# Substitutions in a minibinder against a Saponaria S-protein homolog

The target is the S-protein homolog from Saponaria officinalis.

Target sequence: MNSYKKINAFILTLFLLSNVFITSSCSSSIQDNNDVSKVVPNLHFCYSLMPNTLIHIANYLNQGAALTVHCKSKDDDLGTQILDFGRYFEFRFKPNFWGTTLFYCDFSWSGGKQHIDIYKYKRDLHRCCDNCVWNVDNMGMHGINKFTIKSDVEFTWNTTI

Starting binder: VKVVVEDENGDVVVLDGSDDDDEDDNDIYVRVSLPVPDEDNGDIIIVDRYIRYFRKDGKQYKKIWTQ

Backbone model:
Amino acid sequence: MNSYKKINAFILTLFLLSNVFITSSCSSSIQDNNDVSKVVPNLHFCYSLMPNTLIHIANYLNQGAALTVHCKSKDDDLGTQILDFGRYFEFRFKPNFWGTTLFYCDFSWSGGKQHIDIYKYKRDLHRCCDNCVWNVDNMGMHGINKFTIKSDVEFTWNTTI
Amino acid sequence: VKVVVEDENGDVVVLDGSDDDDEDDNDIYVRVSLPVPDEDNGDIIIVDRYIRYFRKDGKQYKKIWTQ
């Protein structure tokens, strides 16, 4: 009796969690199906599944504020950089075979801080391909789509400090 | 040709130049735009520093140069 109850509750809990994630993904796709002109699929794909990839991070904070950037992956620490206005930090790498390459960065300045995934293979391969540009300003961090030359990934500052 | 690298502890190490001839797909290349004072007049100028992060015998090193 108790074992049966525990198994059913555990299975139901896992099912609900799985449904939340799956339903969220499916609902987004299904709701956009009724207006194809409103949802423009990515008409561009990267020429390679493993391009030699550049990340470019530029400081455009107002009033000469310096930007502190610290980027890492699982195996590599790229060090802390302090960027004055108009300066940039770049790094170049080749994504791994398994499509799991991940770089994350901590950003801070006098007006806020944030932690973001600056590169995720699944998110970024077909949006910025081999040239992933991030413009950082007082409104946040703006990831530029290589093909449209417009921001398509955006993060805002955490200002509760 | 001198090859100046830093080890995982930040210590400066000099390696044989033949060790940096073998590029690896796992290498990471960094470029940093740095403001520095001009030695002649103190005005701020921009220089680029290049860093290659590579591994040898399970240890991480970085090779630093300017162009």

Every structure and outcome here is computed, and none has been confirmed by experiment.

## The end of strand 3 and the acidic loop

Swap in P35R and the binder is predicted to end up a far stronger one. At the end of binder strand 3, proline only grazes target D84. Arginine lies against target D84 and R87 and hydrogen-bonds to the backbone of F85, while binder S33 gains a hydrogen bond to target R87. These additions presumably outweigh having two arginines close together. P35R becomes the incumbent, the design on which further mutants are built.

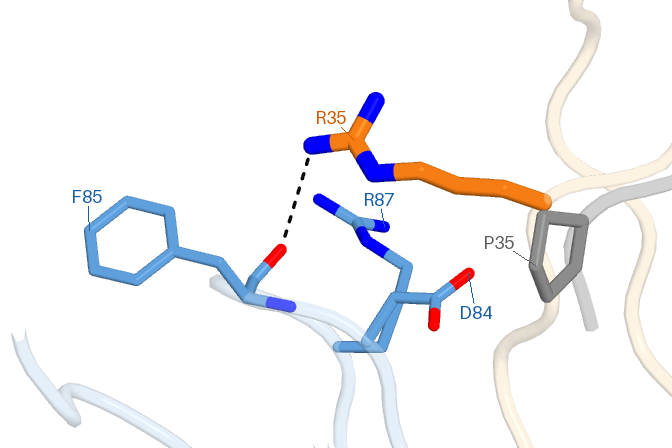
P35R beside target D84, F85 and R87, with the old binder laid onto the new pose, the old side chain gray, the new one orange and target residues blue. Dashes in these pictures mark polar contacts in a single prediction; some don't hold up in repeat predictions, and the text doesn't count them.

Per the model, binding after D25G moves neither up nor down appreciably. The aspartate, in the binder loop before strand 3, rests against target K94 and forms a salt bridge with it, whereas glycine hardly reaches the lysine. That ion pair apparently adds little, as is common where water competes for charges. The incumbent keeps D25.

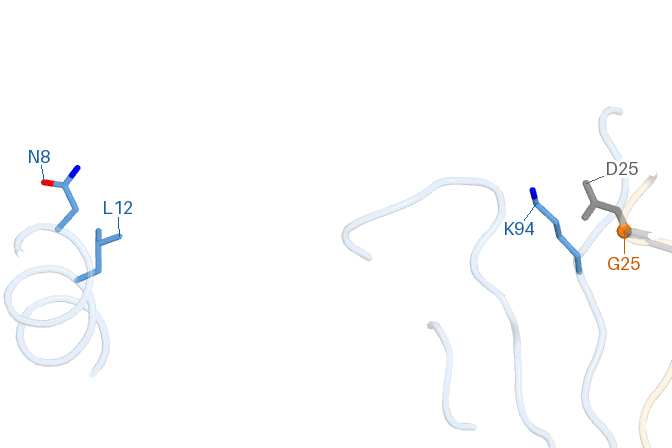
D25G with target N8, L12 and K94.

The E23V substitution is roughly neutral for predicted affinity. Glutamate at this loop position has no lasting partner, and valine finds the ring of target F10. The pairing is chemically reasonable but brings no clear gain, and it is not kept.

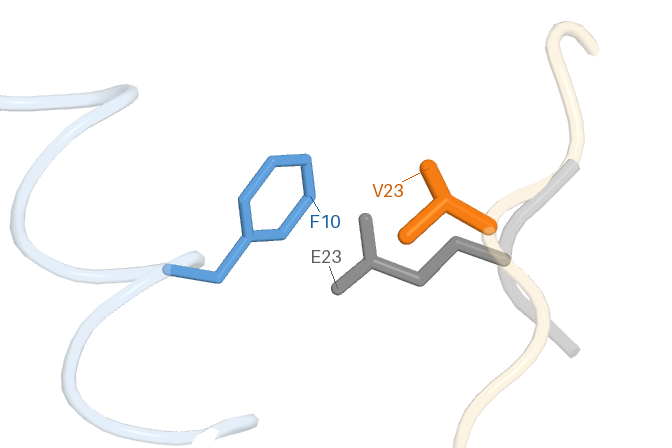
E23V with target F10, the old binder laid onto the new pose.

## Strand 3 and its surroundings

For S33H, the computed call is far worse. Binder S33 pairs its backbone with target Y88, fits against R87 and Y88, and hydrogen-bonds to R87. With histidine the binder cannot be placed reliably, so there are no new contacts to read. I suspect the ring is too bulky for a spot where the two strands run so close.

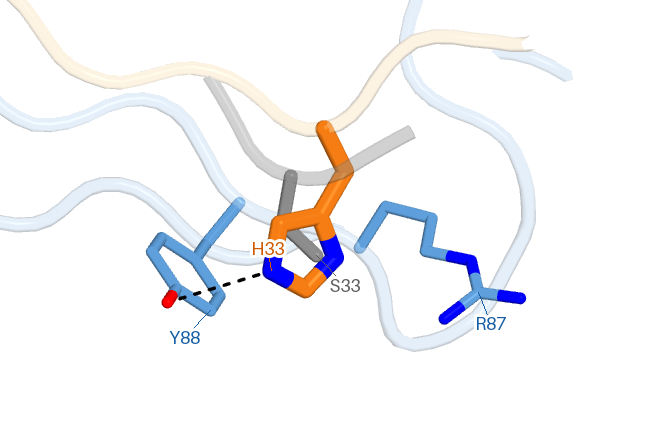
S33H with target R87 and Y88.

For the binder carrying I28W, modelled association is strongly disfavored relative to the incumbent. Binder I28, on strand 3, nestles among target D76, L78, F91 and F103, a mostly hydrophobic patch that suits an aliphatic side chain. Tryptophan probably overfills it, although the mutant's position on the target is too uncertain to show this.

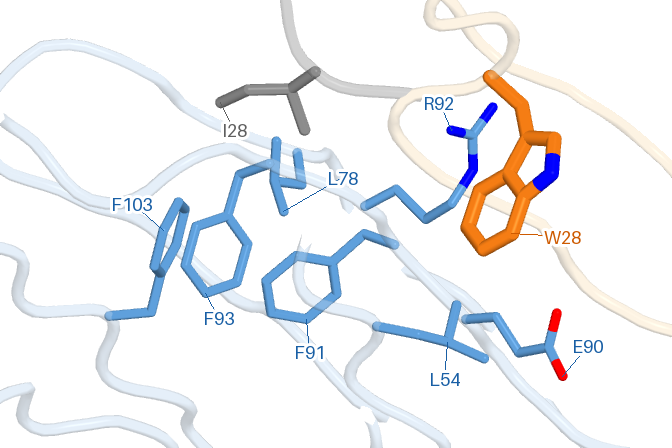
I28W laid onto the earlier design's pose, with target residues including L78, F91, F93 and F103.

Against the target, the D21L mutant is predicted to perform on par with the incumbent. Neither aspartate nor leucine makes a persistent contact from this loop position, so the new hydrophobic side chain seems to have nothing to bury itself against. Binder D21 stays.

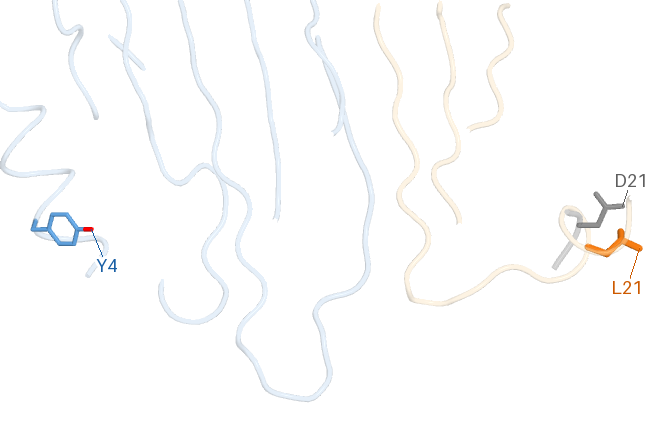
D21L with target Y4.

Swap in I28Y/V32L/Y53R and the expected result is a far weaker binder. In the incumbent, I28 fills the hydrophobic patch, V32 lies against target Q81 and F89, and Y53, on strand 4, both contacts target L78 and hydrogen-bonds to its backbone. The mutant yields no trustworthy arrangement. An aromatic ring at 28 is suspect after the tryptophan result, but any of the three substitutions could be responsible.

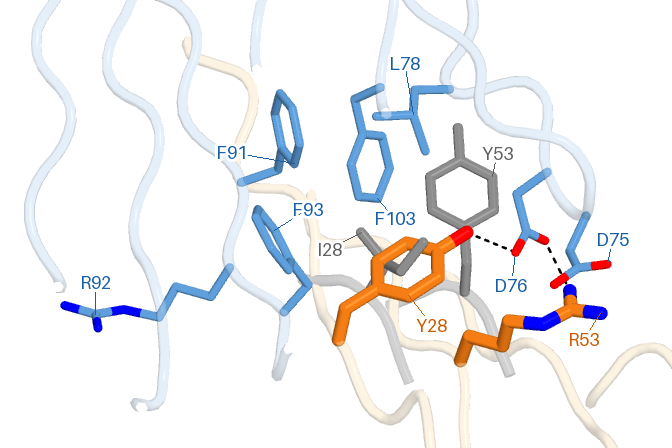
I28Y and Y53R with target residues including D75, D76, L78, F91 and F103.

Per the model, binding after L34V moves sharply downward. Binder L34, on strand 3, only brushes target I82 and R87, and valine loses even that. Its neighbors change too: S33 gives up its hydrogen bond to target R87 and its packing against Y88, and binder R35 lets go of the target F85 backbone. A new salt bridge from binder R35 to target D84 and a hydrogen bond from binder D48 to target Y88 do not compensate.

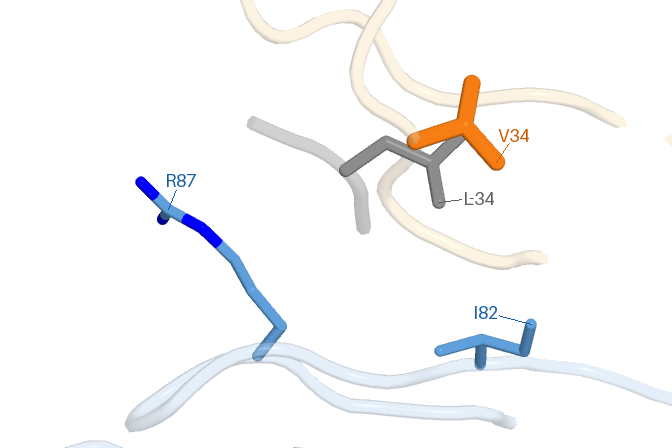
L34V with target I82 and R87.

The L34A substitution greatly reduces predicted affinity. Alanine also falls short of the target, and binder R35 again trades its bond to target F85 for a salt bridge with D84. Binder S33 loses both its packing and its backbone hydrogen bond with target Y88. Since both smaller residues disturb the flanking positions, I infer that leucine helps hold this stretch of strand in place. The incumbent still carries only P35R.

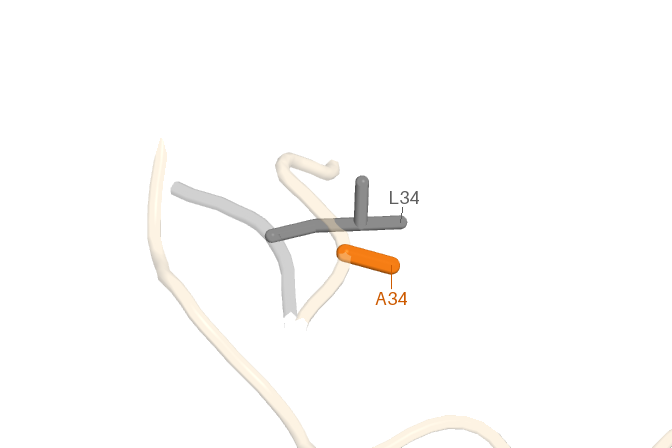
L34A, the old binder laid onto the new pose, with no target residue near enough to draw.

## From the target's D75 loop to R87

For Q60K, the computed call is better. On binder strand 5, glutamine hydrogen-bonds to target D76, while lysine bonds to the backbone of D75 instead. This target loop carries three consecutive aspartates, so a positive charge plausibly suits it even without a direct salt bridge. Q60K joins P35R in the incumbent.

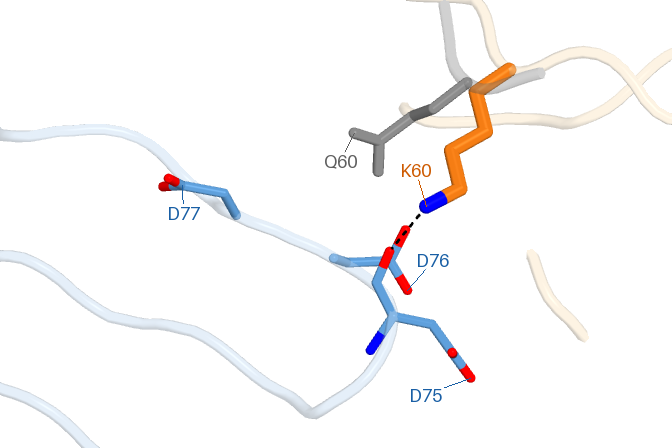
Q60K with target D75, D76 and D77.

For the binder carrying R35L/Y53H/K62R, predicted association is favored over the incumbent. Leucine at 35 still lies against target D84 and R87, without putting a positive charge beside R87. Histidine at 53 retains tyrosine's contact with target L78, which binder V30 now reaches too. Position 62, on strand 5, has no regular partner before or after. Relief of charge repulsion is an attractive explanation, but no mutant isolates it. All three substitutions are carried forward.

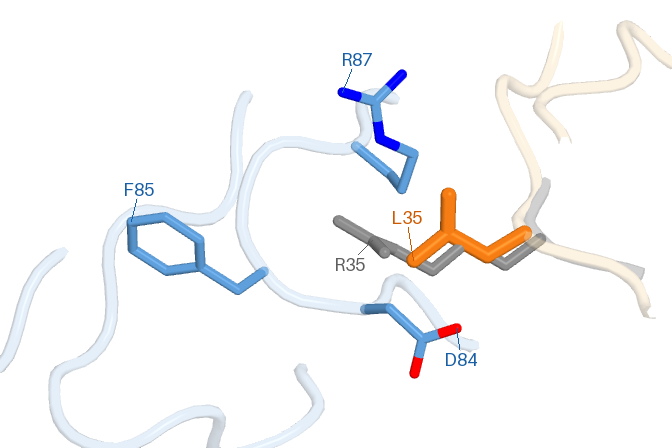
R35L with target D84, F85 and R87.

Against the target, the I28L/R31K/L35M mutant is predicted to perform worse than the incumbent. Leucine at 28 meets the same four residues as isoleucine. Lysine at 31, in the middle of strand 3, keeps the contacts with target Y88 and the backbone pairing with E90, but loses arginine's salt bridge and packing with E90. Methionine at 35 holds target R87 but not D84. Elsewhere, binder D25 parts from target K94, and binder S33 stops packing against target R87. The blame cannot be apportioned, and none of the three is kept.

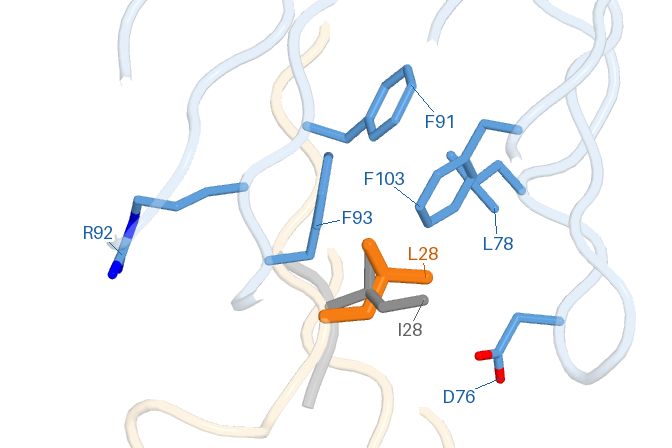
I28L with target residues including D76, L78, F91 and F103.

## Across strands 3 and 4

Swap in R49K and the binder is expected to bind much like the incumbent. On strand 4, arginine just skims target Q81, and lysine makes a hydrogen bond to it. Such a bond may do little more than replace one to water. Binder R49 stays.

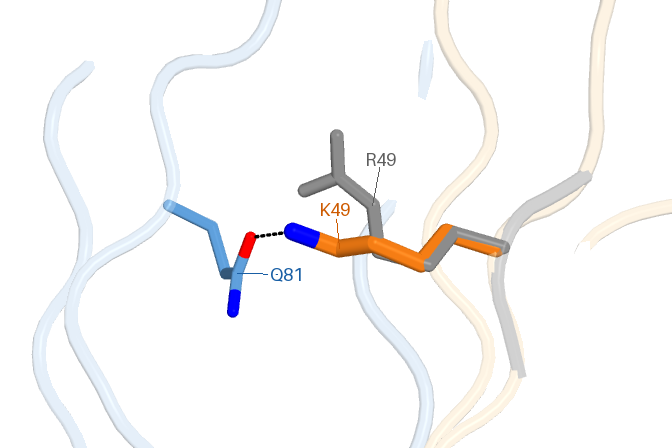
R49K with target Q81.

Per the model, binding after S33V drops steeply. Valine still sits against target R87 and Y88, but the hydrogen bond to R87 and the backbone pairing with Y88 are both gone. Valine usually suits a strand, yet it has no hydroxyl, and here its branching may hold the two backbones apart.

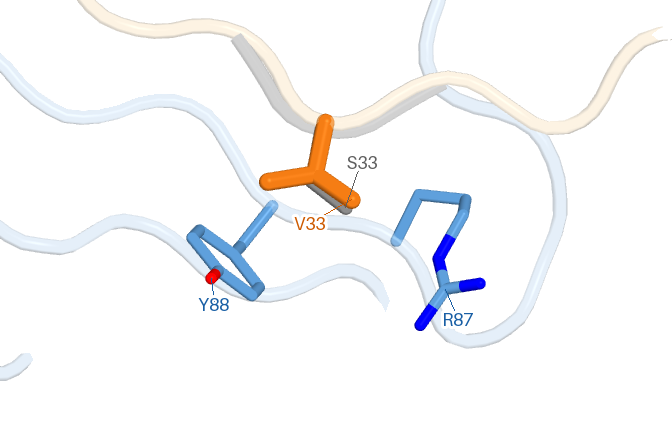
S33V with target R87 and Y88, the old binder laid onto the new pose.

The Y29F substitution is about neutral for computed affinity. This strand 3 residue hydrogen-bonds to target R92 backbone to backbone, and phenylalanine preserves that bond while also leaning on R92. The hydroxyl seems dispensable and the extra contact of little value, so the incumbent is unchanged.

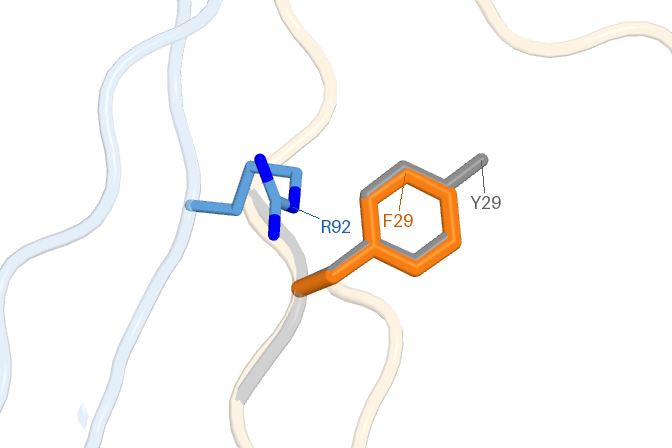
Y29F with target R92.

For I44L, the predicted call is no real difference. Neither isomer engages the target consistently from this position on strand 4. Binder L35 loses its contact with target D84 at no evident cost, which suggests that this contact matters little by itself. Binder I44 is retained.

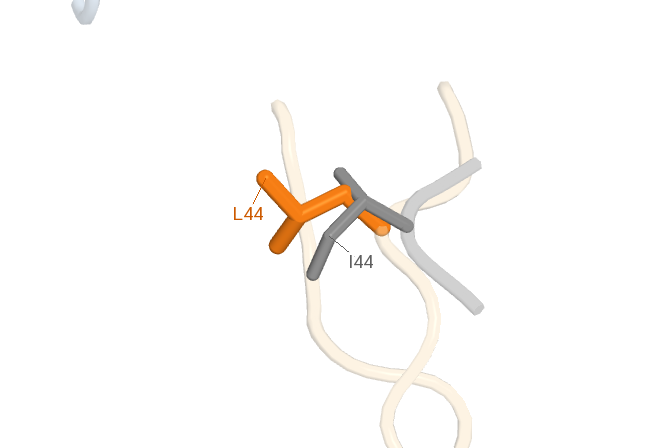
I44L, with no target residue near enough to draw.

For the binder carrying D22K/Y29F/I44L, modelled association is on par with the incumbent. Loop position 22 has no stable partner with either charge, and position 44 again has none. F29 keeps the backbone bond to target R92, this time without the extra packing. The interface looks essentially unaltered, and the set is not adopted.

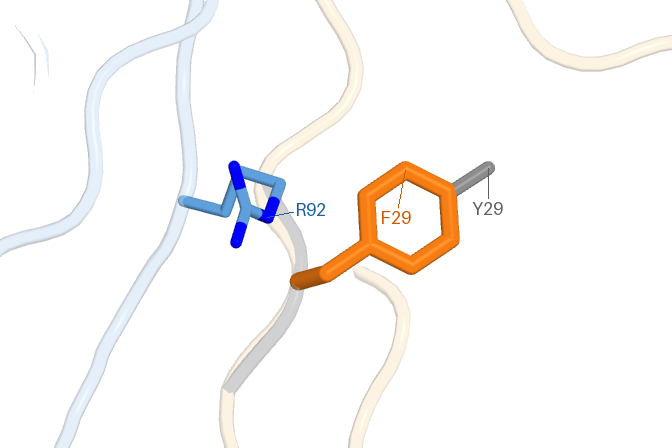
Y29F in the triple mutant, with target R92.

Against the target, the S33E mutant is predicted to perform worse than the incumbent. Glutamate keeps serine's packing and the backbone bond to target Y88, and forms a salt bridge with R87. However, binder I46 loses its contact with target R87, and binder R55 its hydrogen bond to the target D75 backbone. Accommodating the longer side chain seems to cost more than the ion pair returns, though the penalty is smaller than with histidine or valine. Serine stays.

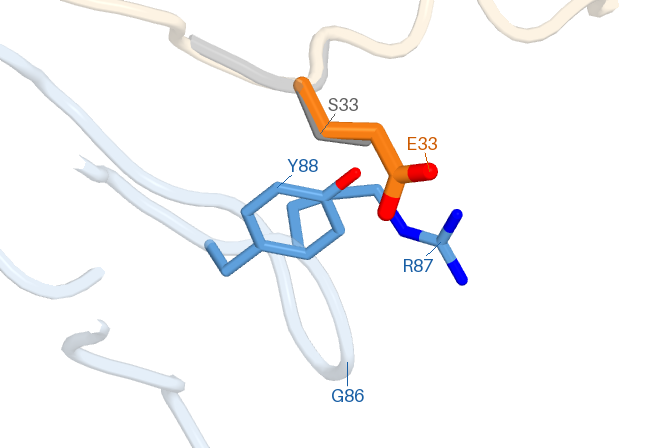
S33E with target G86, R87 and Y88.

## The interface as a whole

The best design carries P35L/Y53H/Q60K/K62R relative to the start and is predicted to bind far better, with a confidently modelled interface.

Final binder: VKVVVEDENGDVVVLDGSDDDDEDDNDIYVRVSLLVPDEDNGDIIIVDRYIRHFRKDGKKYRKIWTQ

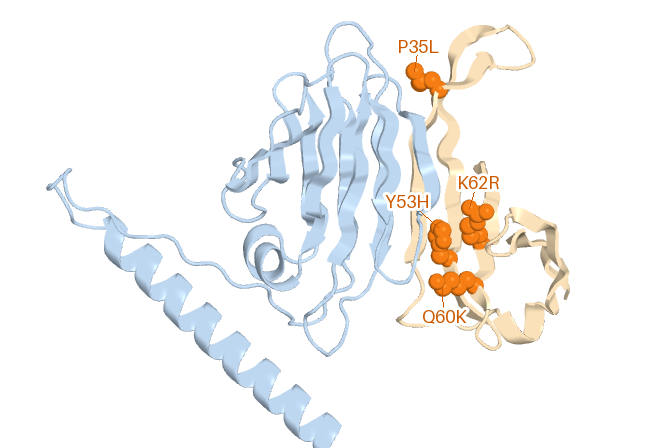
The final complex, with the target pale blue, the binder pale orange and the side chains that differ from the start as orange spheres.

The predictions favor a binder whose strand 3 extends the target's sheet, pairing the backbones of binder 29, 31 and 33 with target R92, E90 and Y88. Along that strand they favor a small, polar serine at 33 and a full-length leucine at 34. Isoleucine at 28 suits the patch around target L78, F91 and F103, with binder V30 and V32 covering target F89. Arginine at 31 reaches target E90, though it is never varied alone. Position 35 appears to want a side chain that reaches target R87: arginine improves on proline, and leucine serves in the best design.

Near the target's acidic D75 loop, the predictions favor lysine at binder position 60, alongside binder R55 and its salt bridge to target D76. They are largely indifferent to the substitutions tried in the binder's own acidic loop and at 29, 44 and 49. They argue against a bulky aromatic at 28, larger replacements for serine at 33, and shortening the leucine at 34, even when a new salt bridge comes with the change.